Designing a minibinder against a RimJ/RimL family N-acetyltransferase

Our target is a RimJ/RimL family protein N-acetyltransferase from Actinomycetes.

Target sequence: MSAGPPPTALVVPRLLHPPVLLRAFTPADVGAVCEAAADPYVVATTTVPADPDDAALLAFVARQHERSRRGSGWSLAVADEATDRCVGQVGLWPAGDGRATVGYWTVPSARGRGYATAALRAVTGWAVLVPGVDRLELAVEPWNAASLAVGAAAGFRRTALVPGYLEVDGVRRDMVVLERAPG

Starting binder sequence: DRVFELPDEVAEKLSRLHERDPEFVRQLFRVLAEQGGRVFHVDRDGRLVPATNTRPYRITPDGIRAE

The two are predicted to dock like this:
């Protein structure tokens, strides 16, 4: 079939998984992006901009929509289910060879409340709808006990320590790779 | 009225998830309906395209079964 472009504009799901709601980012979420930008590690490891002005905050929102529009994966706002306030982000990005990567951040003021774990659980269930993806991977620096605990609580298990796996602020970092199947 | 064209592997995974969390699976089917009733897989060029090798499956309160 050579007609028309493939369906590159993915439906961005709205998924309730208490205490979170996963949904598309909106311009109302820029406050959460701004709070996340106050954490240098979030800035160093994600596309959250350093010291953002209003235009940079809105560009972040647009970039998340663009990932789904291009068909490269999902980047979802993690909102508190009761208030609809954005408290973070979770993403799922197919990577070939049966693999998809996942990642998340939580704003500093909302950490330690189970939001990230619930978001990861929801997105791993969502991944069932992507045939040919058998393995979800989360990469976490070994010192990052909080993220390792979140991954474990979401059913990921450590499968590797990969030296120099990712570059963060110009420095190659070792990463623990955690994996699970969709489900 | 709830028939979807699914690859067998997706239907199998949905059945297992349904045993654990039937309400979440109902949400997944709602999103599938919004996608025109089809799932998407990654092709060789990295693009998400409708999956092939699908069969009709019916969604019931008791689970997912082949038509």
């Amino acid at each position: 079939m050579s007609a028309g472009p493939p369906p590159t504009a993915l439906v961005v799901p709205r998924l309730l998984h208490p205490p979170v709601l996963l949904r598309a980012f909106t311009p109302a979420d820029v406050g959460a992006v701004c709070e996340a930008a106050a954490d240098p590690y979030v800035v160093a490891t994600t596309t959250v901009p350093a010291d953002p002005d209003d235009a940079a905050l809105l560009a972040f929102v647009a970039r998340q929509h663009e990932r789904s529009r291009r068909g490269s994966g999902w980047s979802l706002a993690v909102a508190d289910e009761a208030t609809d306030r954005c408290v973070g982000q979770v993403g799922l990005w197919p990577a070939g060879d049966g693999r998809a990567t996942v990642g998340y951040w939580t704003v500093p003021s909302a950490r330690g409340r189970g939001y990230a774990t619930a978001a990861l659980r929801a997105v791993t269930g969502w991944a069932v709808l992507v045939p040919g993806v058998d393995r979800l991977e989360l990469a976490v620096e070994p010192w990052n006990a909080a993220s390792l605990a979140v991954g474990a609580a979401a059913g990921f298990r450590r499968t590797a320590l990969v030296p120099g796996y990712l570059e963060v602020d110009g420095v190659r970092r070792d990463m623990v790779v955690l994996e699970r199947a969709p489900g | 009225d709830r028939v979807f064209e699914l690859p067998d592997e997706v239907a199998e995974k949905l059945s297992r998830l349904h045993e654990r969390d039937p309400e979440f699976v109902r949400q997944l089917f709602r999103v599938l309906a919004e996608q025109g009733g089809r799932v998407f897989h990654v092709d060789r060029d990295g693009r998400l395209v409708p999956a092939t090798n699908t069969r009709p499956y019916r969604i019931t309160p008791d689970g997912i079964r082949a038509e």

All the structures and binding effects here are computed estimates, and it would take experiments to confirm them.

1. If P7M is tested, it should come out far behind the starting design, our current lead. The binder's Pro7 sits in the loop before helix 1 and rests against the target's Pro131. With methionine there, the binder can no longer be placed on the target with confidence. Proline restricts the backbone, so it may hold this loop in shape in a way that flexible methionine cannot. We keep Pro7.

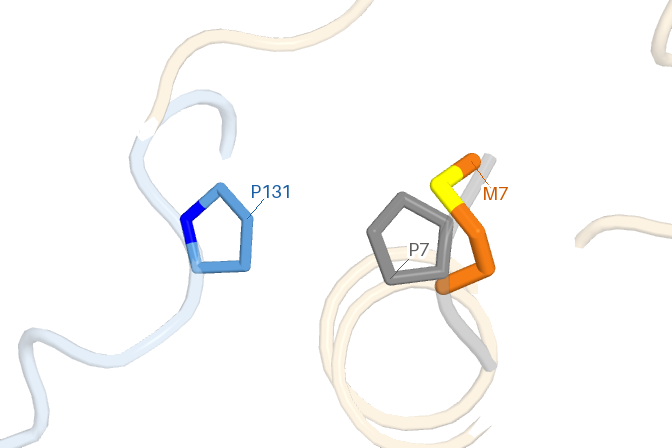
P7M is shown beside the target's Pro131, with the old side chain in gray, the new one in orange and target residues in blue. The close-ups each come from a single predicted structure, whose polar contacts are dashed; the text counts only contacts that most of the models share.

2. The change is F24A, and the predicted verdict is destabilizing for binding. From the binder's helix 2, Phe24 lies against the target's Leu15, Ala122 and Gly125, whereas alanine makes no lasting contact. The binder's Lys13 and Leu17 also lose their packing on the target's Val128 and Gly125, although its Phe40 picks up the target's Leu10. A methyl group is probably too small to stand in for the ring, and Phe24 stays.

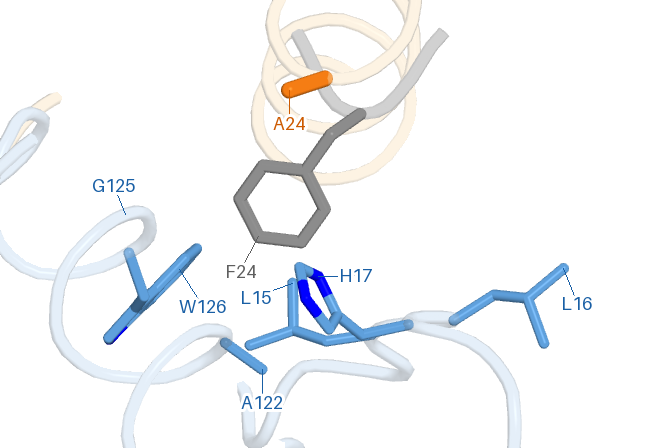
F24A is shown with the target's Leu15, His17, Ala122 and Gly125.

3. In the K13R/F40Y variant, the interaction with the target is predicted to strengthen. In the binder's helix 1, Arg13 keeps lysine's packing on the target's Val128 and its hydrogen bond to the Val133 backbone, and also reaches the target's Pro182. In strand 2, Phe40 only grazes the target's Leu129, Val130 and Pro131, while Tyr40 settles against the target's Thr8 and Leu10. Either change could be responsible, and both go into the new lead.

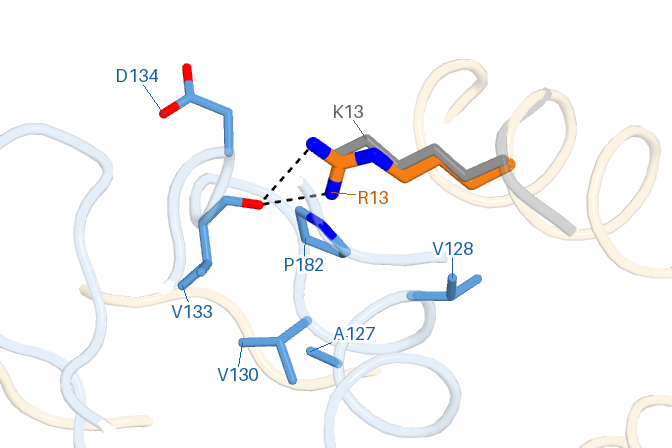
K13R is shown with the target's Val128, Val133 and Pro182.

4. The predicted binding outcome for R13W/Y40A, set against the current lead, is a large loss. The binder's Trp13 touches the target's Val128, Val133, Asp134 and Pro182, but lacks arginine's hydrogen bond to the Val133 backbone. Ala40 gives up the target's Thr8 and Leu10 and merely brushes its Leu129 and Pro131. The binder's Val42 gains contacts along the target's loop from Pro131 to Val133, evidently not enough to compensate. The cost could come from the lost hydrogen bond, the lost ring or both, so we keep Arg13 and Tyr40.

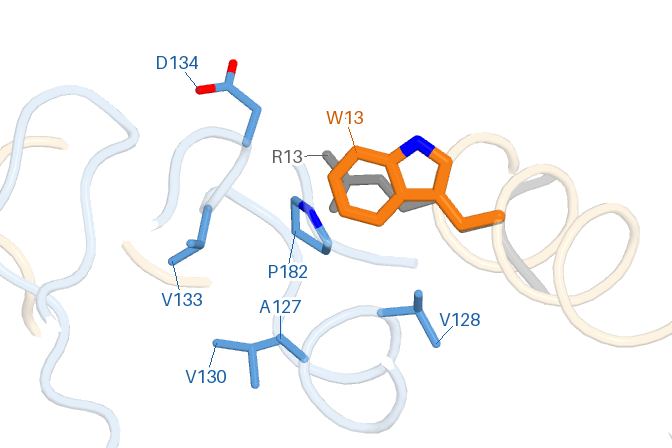
R13W is shown with the target's Val128, Val133, Asp134 and Pro182.

5. Put to the test, L14R should fall far behind the current lead. The binder's Leu14, in helix 1, nestles against Val128 and Leu129 on a target helix. With arginine, there is no reliable model of the bound complex. The likely reason is that a charged group would have to shed water against nonpolar side chains that offer nothing in return. Leu14 stays.

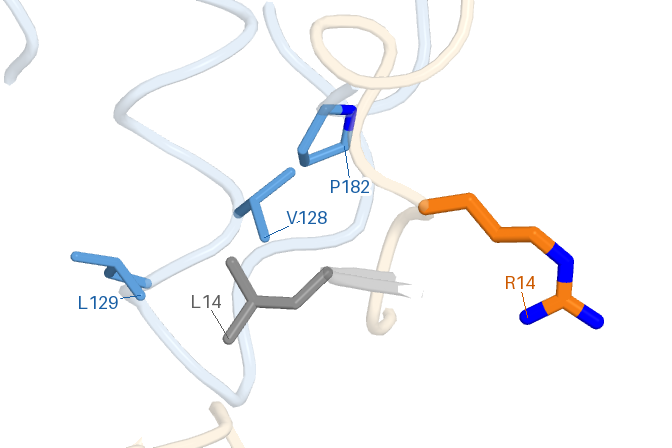
L14R is shown with the target's Val128, Leu129 and Pro182, with the variant laid onto the earlier design's pose.

6. For V31A, the computed verdict is stabilizing for binding. In the binder's helix 2, Val31 contacts the target's Pro13 and Trp126, and Ala31 contacts its Leu15 and Trp126. Along the same helix, Leu28 gains the target's Leu15 and Gly125, and Phe24 gains the target's His17. In exchange, the binder's Arg13 lets go of the target's Pro182, and its Gln27 loses a hydrogen bond to the target's Leu16 backbone. Removing valine's branches may let the whole helix sit more snugly. We carry Ala31 forward.

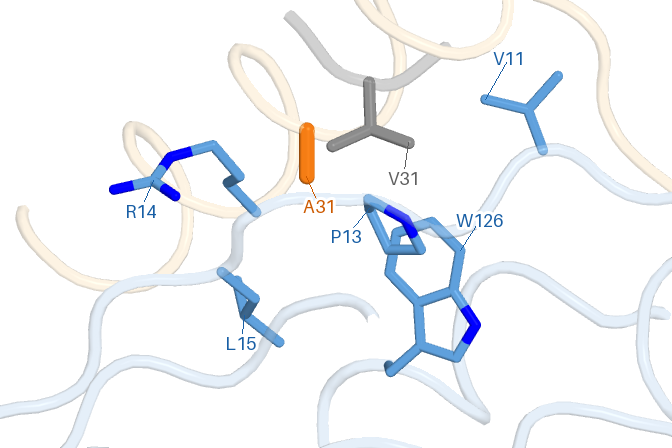
V31A is shown with the target's Pro13, Leu15 and Trp126.

7. In the R38L variant, the modelled interaction with the target is preserved. Position 38 is in a binder loop, and neither arginine nor leucine holds a contact from there. The binder's Tyr40 picks up the target's Trp74, with no clear benefit. A hydrophobic side chain presumably offers little when it has no partner, and the current lead stands.

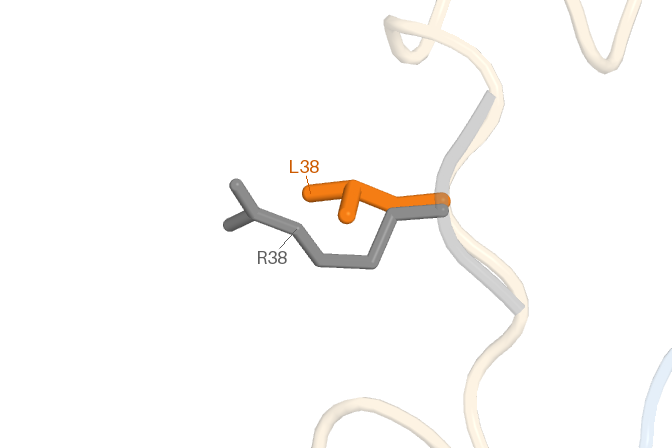
R38L is shown with no target residue close enough to be drawn.

8. Compared with the current lead, the expected binding outcome for L28R is a large loss. The binder's Leu28, in helix 2, fits against the target's Leu15, Gly125 and Trp126, while arginine only skims Gly125 and Leu129. The binder's Phe24 loses the target's Leu15, its Tyr40 loses the target's Thr8, and its Glu34 loses a hydrogen bond to the target's Arg14 backbone. The binder's Arg13 and Tyr40 form new hydrogen bonds to the target backbone, but these apparently cannot replace a well-filled hydrophobic patch. We keep Leu28.

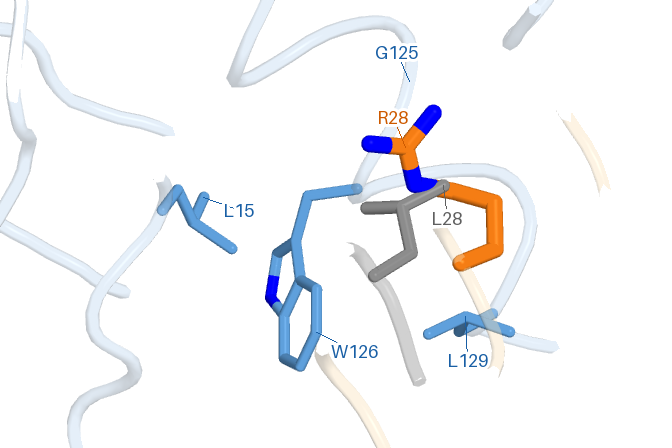
L28R is shown with the target's Leu15, Gly125, Trp126 and Leu129.

9. If we test R44Y, it should come out level with the current lead. From a binder loop, Arg44 makes only glancing contact with the target's Gly96 and Asp97, and tyrosine finds no stable partner. Arginine near aspartate might look valuable, but this side chain seems to contribute little. The change is not adopted.

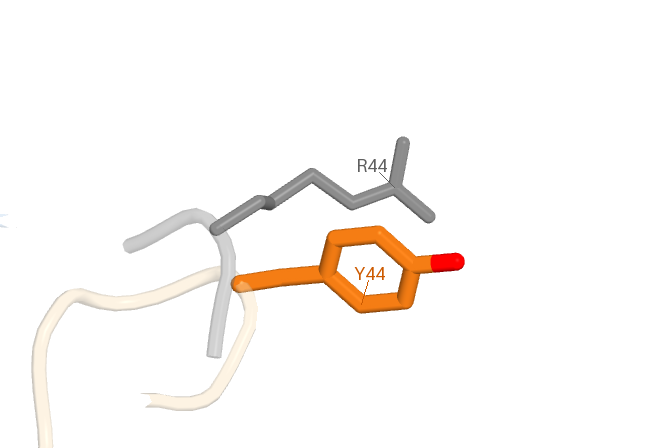
R44Y is shown with no target residue near enough to appear.

10. The changes are L14I/L28A, and the predicted verdict is strongly destabilizing for binding. In the binder's helix 1, Ile14 keeps leucine's contacts with the target's Val128 and Leu129. In helix 2, Ala28 retains the target's Trp126 but loses its Leu15 and Gly125. The binder's Phe29 gains the target's Leu129 and its Ala31 gains the target's Pro13, while its Glu34 loses the bond to the target's Arg14 backbone. As with L28R, lost packing at position 28 is a plausible cause, though isoleucine's different shape may also matter. Both leucines stay.

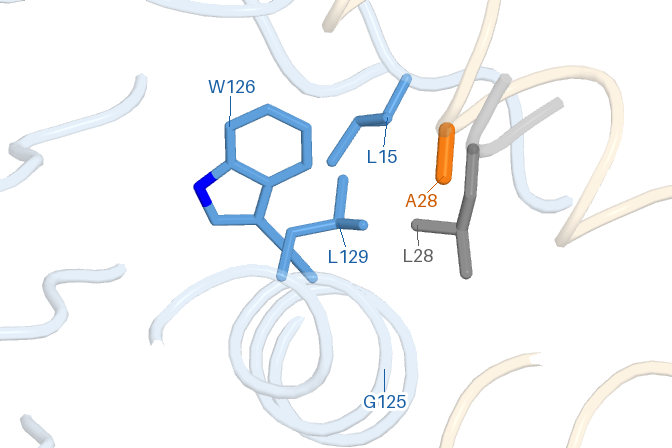
L28A is shown with the target's Leu15, Gly125 and Trp126.

11. In the V42A variant, the computed interaction with the target is strengthened. The binder's Val42, in strand 2, touches the target's Pro94, Gly132 and Val133, and its backbone hydrogen-bonds to the backbone of the target's Pro131. Alanine keeps all of this except the Val133 contact. The contacts alone don't explain the gain, though a smaller side chain may ease crowding against the target loop. Ala42 joins the lead.

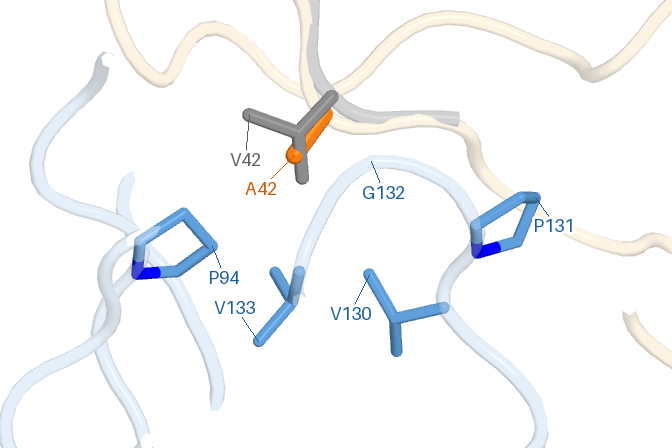
V42A is shown with the target's Pro94, Pro131, Gly132 and Val133.

12. With the current lead as our reference, the predicted binding outcome for L48A is a loss. In the binder's strand 3, Leu48 lies against the target's Leu10, Trp74 and Pro94, and its backbone hydrogen-bonds to the target's Thr8. Alanine keeps only Leu10 and makes a backbone hydrogen bond to the target's Gly71 instead. The binder's Pro50 gains the target's Thr8, but its Ala31 and Glu34 lose the target's Trp126 and Arg14, respectively. Leucine's reach across this nonpolar surface appears to matter, so we keep it.

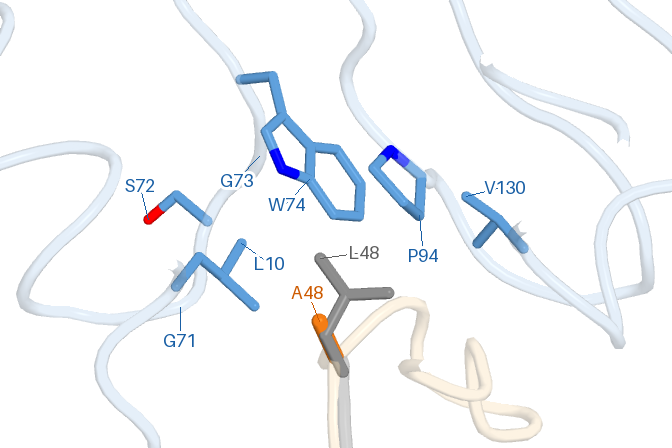
L48A is shown with the target's Leu10, Gly71, Trp74 and Pro94.

13. If R38L is tested on the updated lead, it should come out about even with it. The binder's Arg38 now brushes the target's Val11 from its loop, while leucine again holds no contact. Such a light touch seems dispensable, and the lead is unchanged.

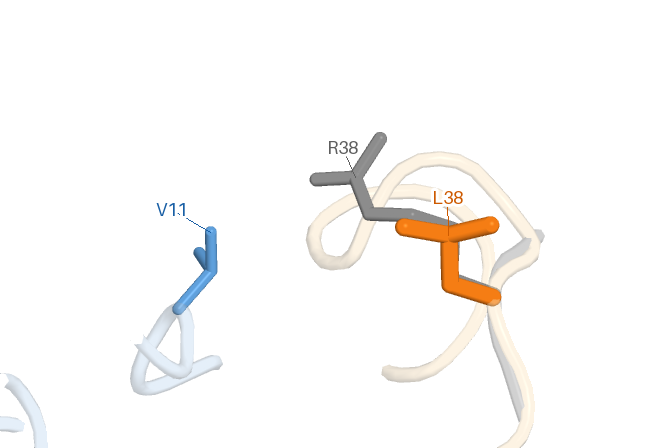
R38L is shown beside the target's Val11.

14. For E5D, the predicted verdict is neutral for binding. This change shortens a side chain in the binder's strand 1 and keeps its negative charge. Neither residue engages the target consistently, which probably explains the indifference. Glu5 remains.

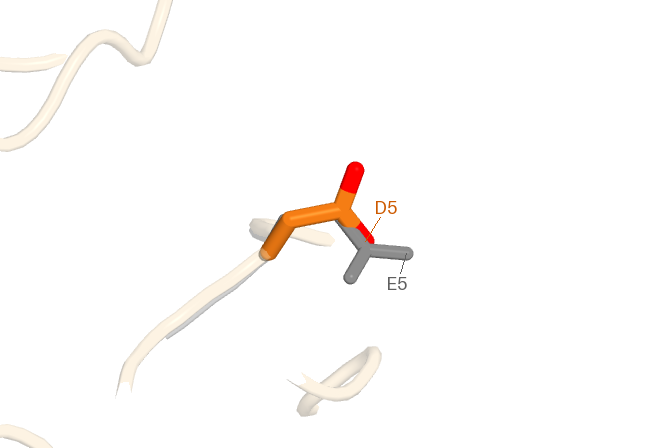
E5D is shown with no target residue close enough to include.

15. In the R47A variant, the interaction with the target is expected to hold steady. The binder's Arg47, in strand 3, scarcely reaches the target's Pro5, and alanine has no lasting contact. The hydrogen bond from the binder's Glu34 to the target's Arg14 backbone also disappears, which suggests that this bond is not essential. We stay with Arg47.

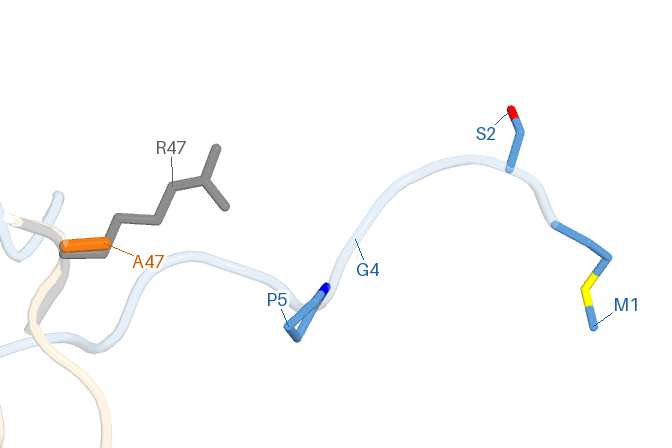
R47A is shown with the target's Met1, Ser2, Gly4 and Pro5.

16. Against the current lead, the computed binding outcome for R20L is a wash. The binder's Arg20, in helix 1, sits near the target's Arg180, bringing like charges together. Leucine removes that pairing but makes no firm contact of its own. The repulsion may be mild to begin with, and the change is not taken forward.

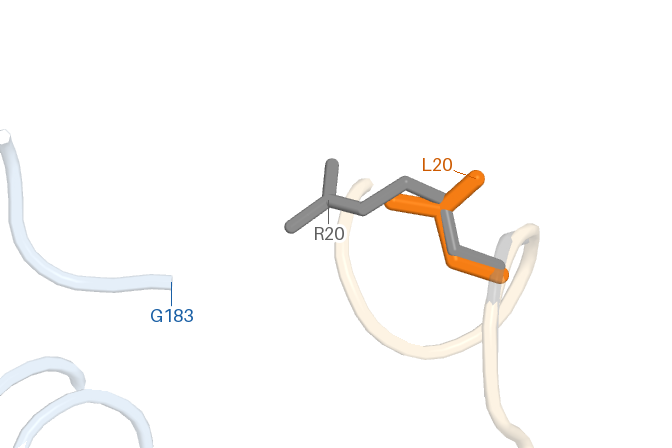
R20L is shown beside the target's Gly183.

17. When tested, F24H should come out level with the current lead. In the binder's helix 2, Phe24 covers the target's Leu15, His17, Ala122 and Gly125, and histidine keeps only His17. The binder's Arg13 gains a hydrogen bond to the target's Val128 backbone. Since alanine is predicted to hurt here in the starting design, a ring may matter more than its hydrophobicity, though the contacts don't settle this. Phe24 stays.

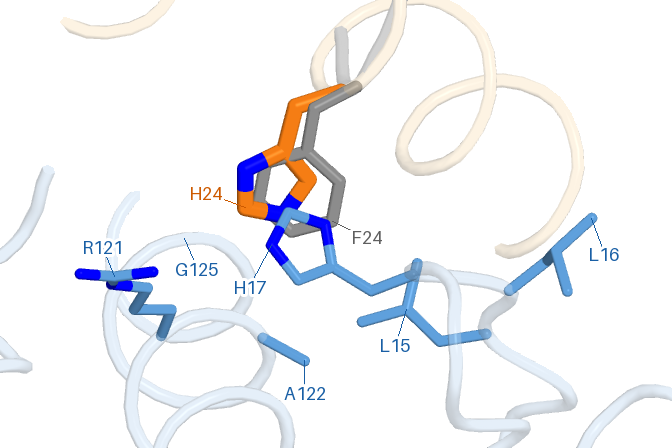
F24H is shown with the target's Leu15, His17, Ala122 and Gly125.

18. The change is L17S, and the modelled verdict is neutral for binding. The binder's Leu17, in helix 1, rests on Gly183, the last residue of the target sequence, while serine just grazes the target's Gly183 and Val128. The binder's Arg20 is also no longer close to the target's Arg180. Either the effects cancel or this edge matters little, and we keep Leu17.

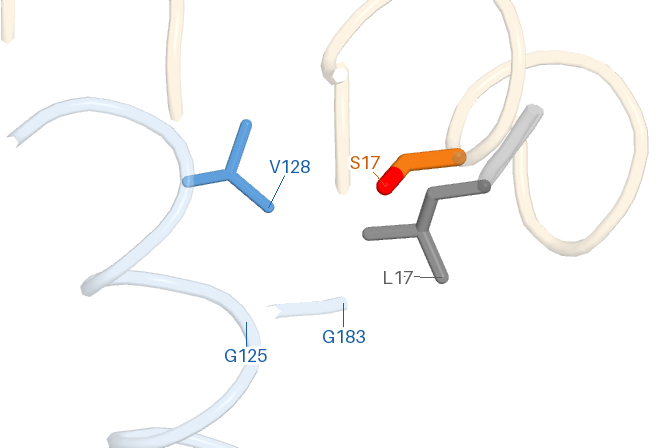
L17S is shown with the target's Gly125, Val128 and Gly183.

The best design overall is therefore the lead from variant 11, carrying K13R/V31A/F40Y/V42A. It is predicted to bind far better than the starting design, and its interface is modelled with confidence.

Final binder sequence: DRVFELPDEVAERLSRLHERDPEFVRQLFRALAEQGGRVYHADRDGRLVPATNTRPYRITPDGIRAE

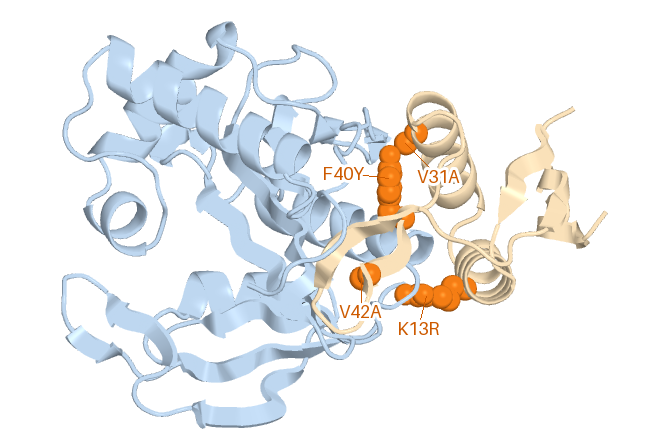
The final complex is shown with the target in pale blue, the binder in pale orange and the side chains that differ from the start as orange spheres.

So what does this target want from a binder? The predictions favor hydrophobic side chains at binder position 14, against the target's Val128 and Leu129, at 28, against its Leu15, Gly125 and Trp126, and at 48, against its Leu10, Trp74 and Pro94. Leucine serves at all three. They also favor proline at 7 and a ring at 24, either phenylalanine or histidine. Arg13, which hydrogen-bonds to the target backbone, and Tyr40, which lies against the target's Thr8, Leu10 and Trp74, are favored as a pair, with their separate contributions unresolved. At binder positions 31 and 42, smaller is predicted to be better, with alanine ahead of valine.

The predictions argue against arginine at binder positions 14 and 28, methionine at 7, alanine at 24 or 48, and the combinations R13W/Y40A and L14I/L28A. The changes tried at positions 5, 17, 20, 38, 44 and 47, where contact is marginal or absent, make little computed difference.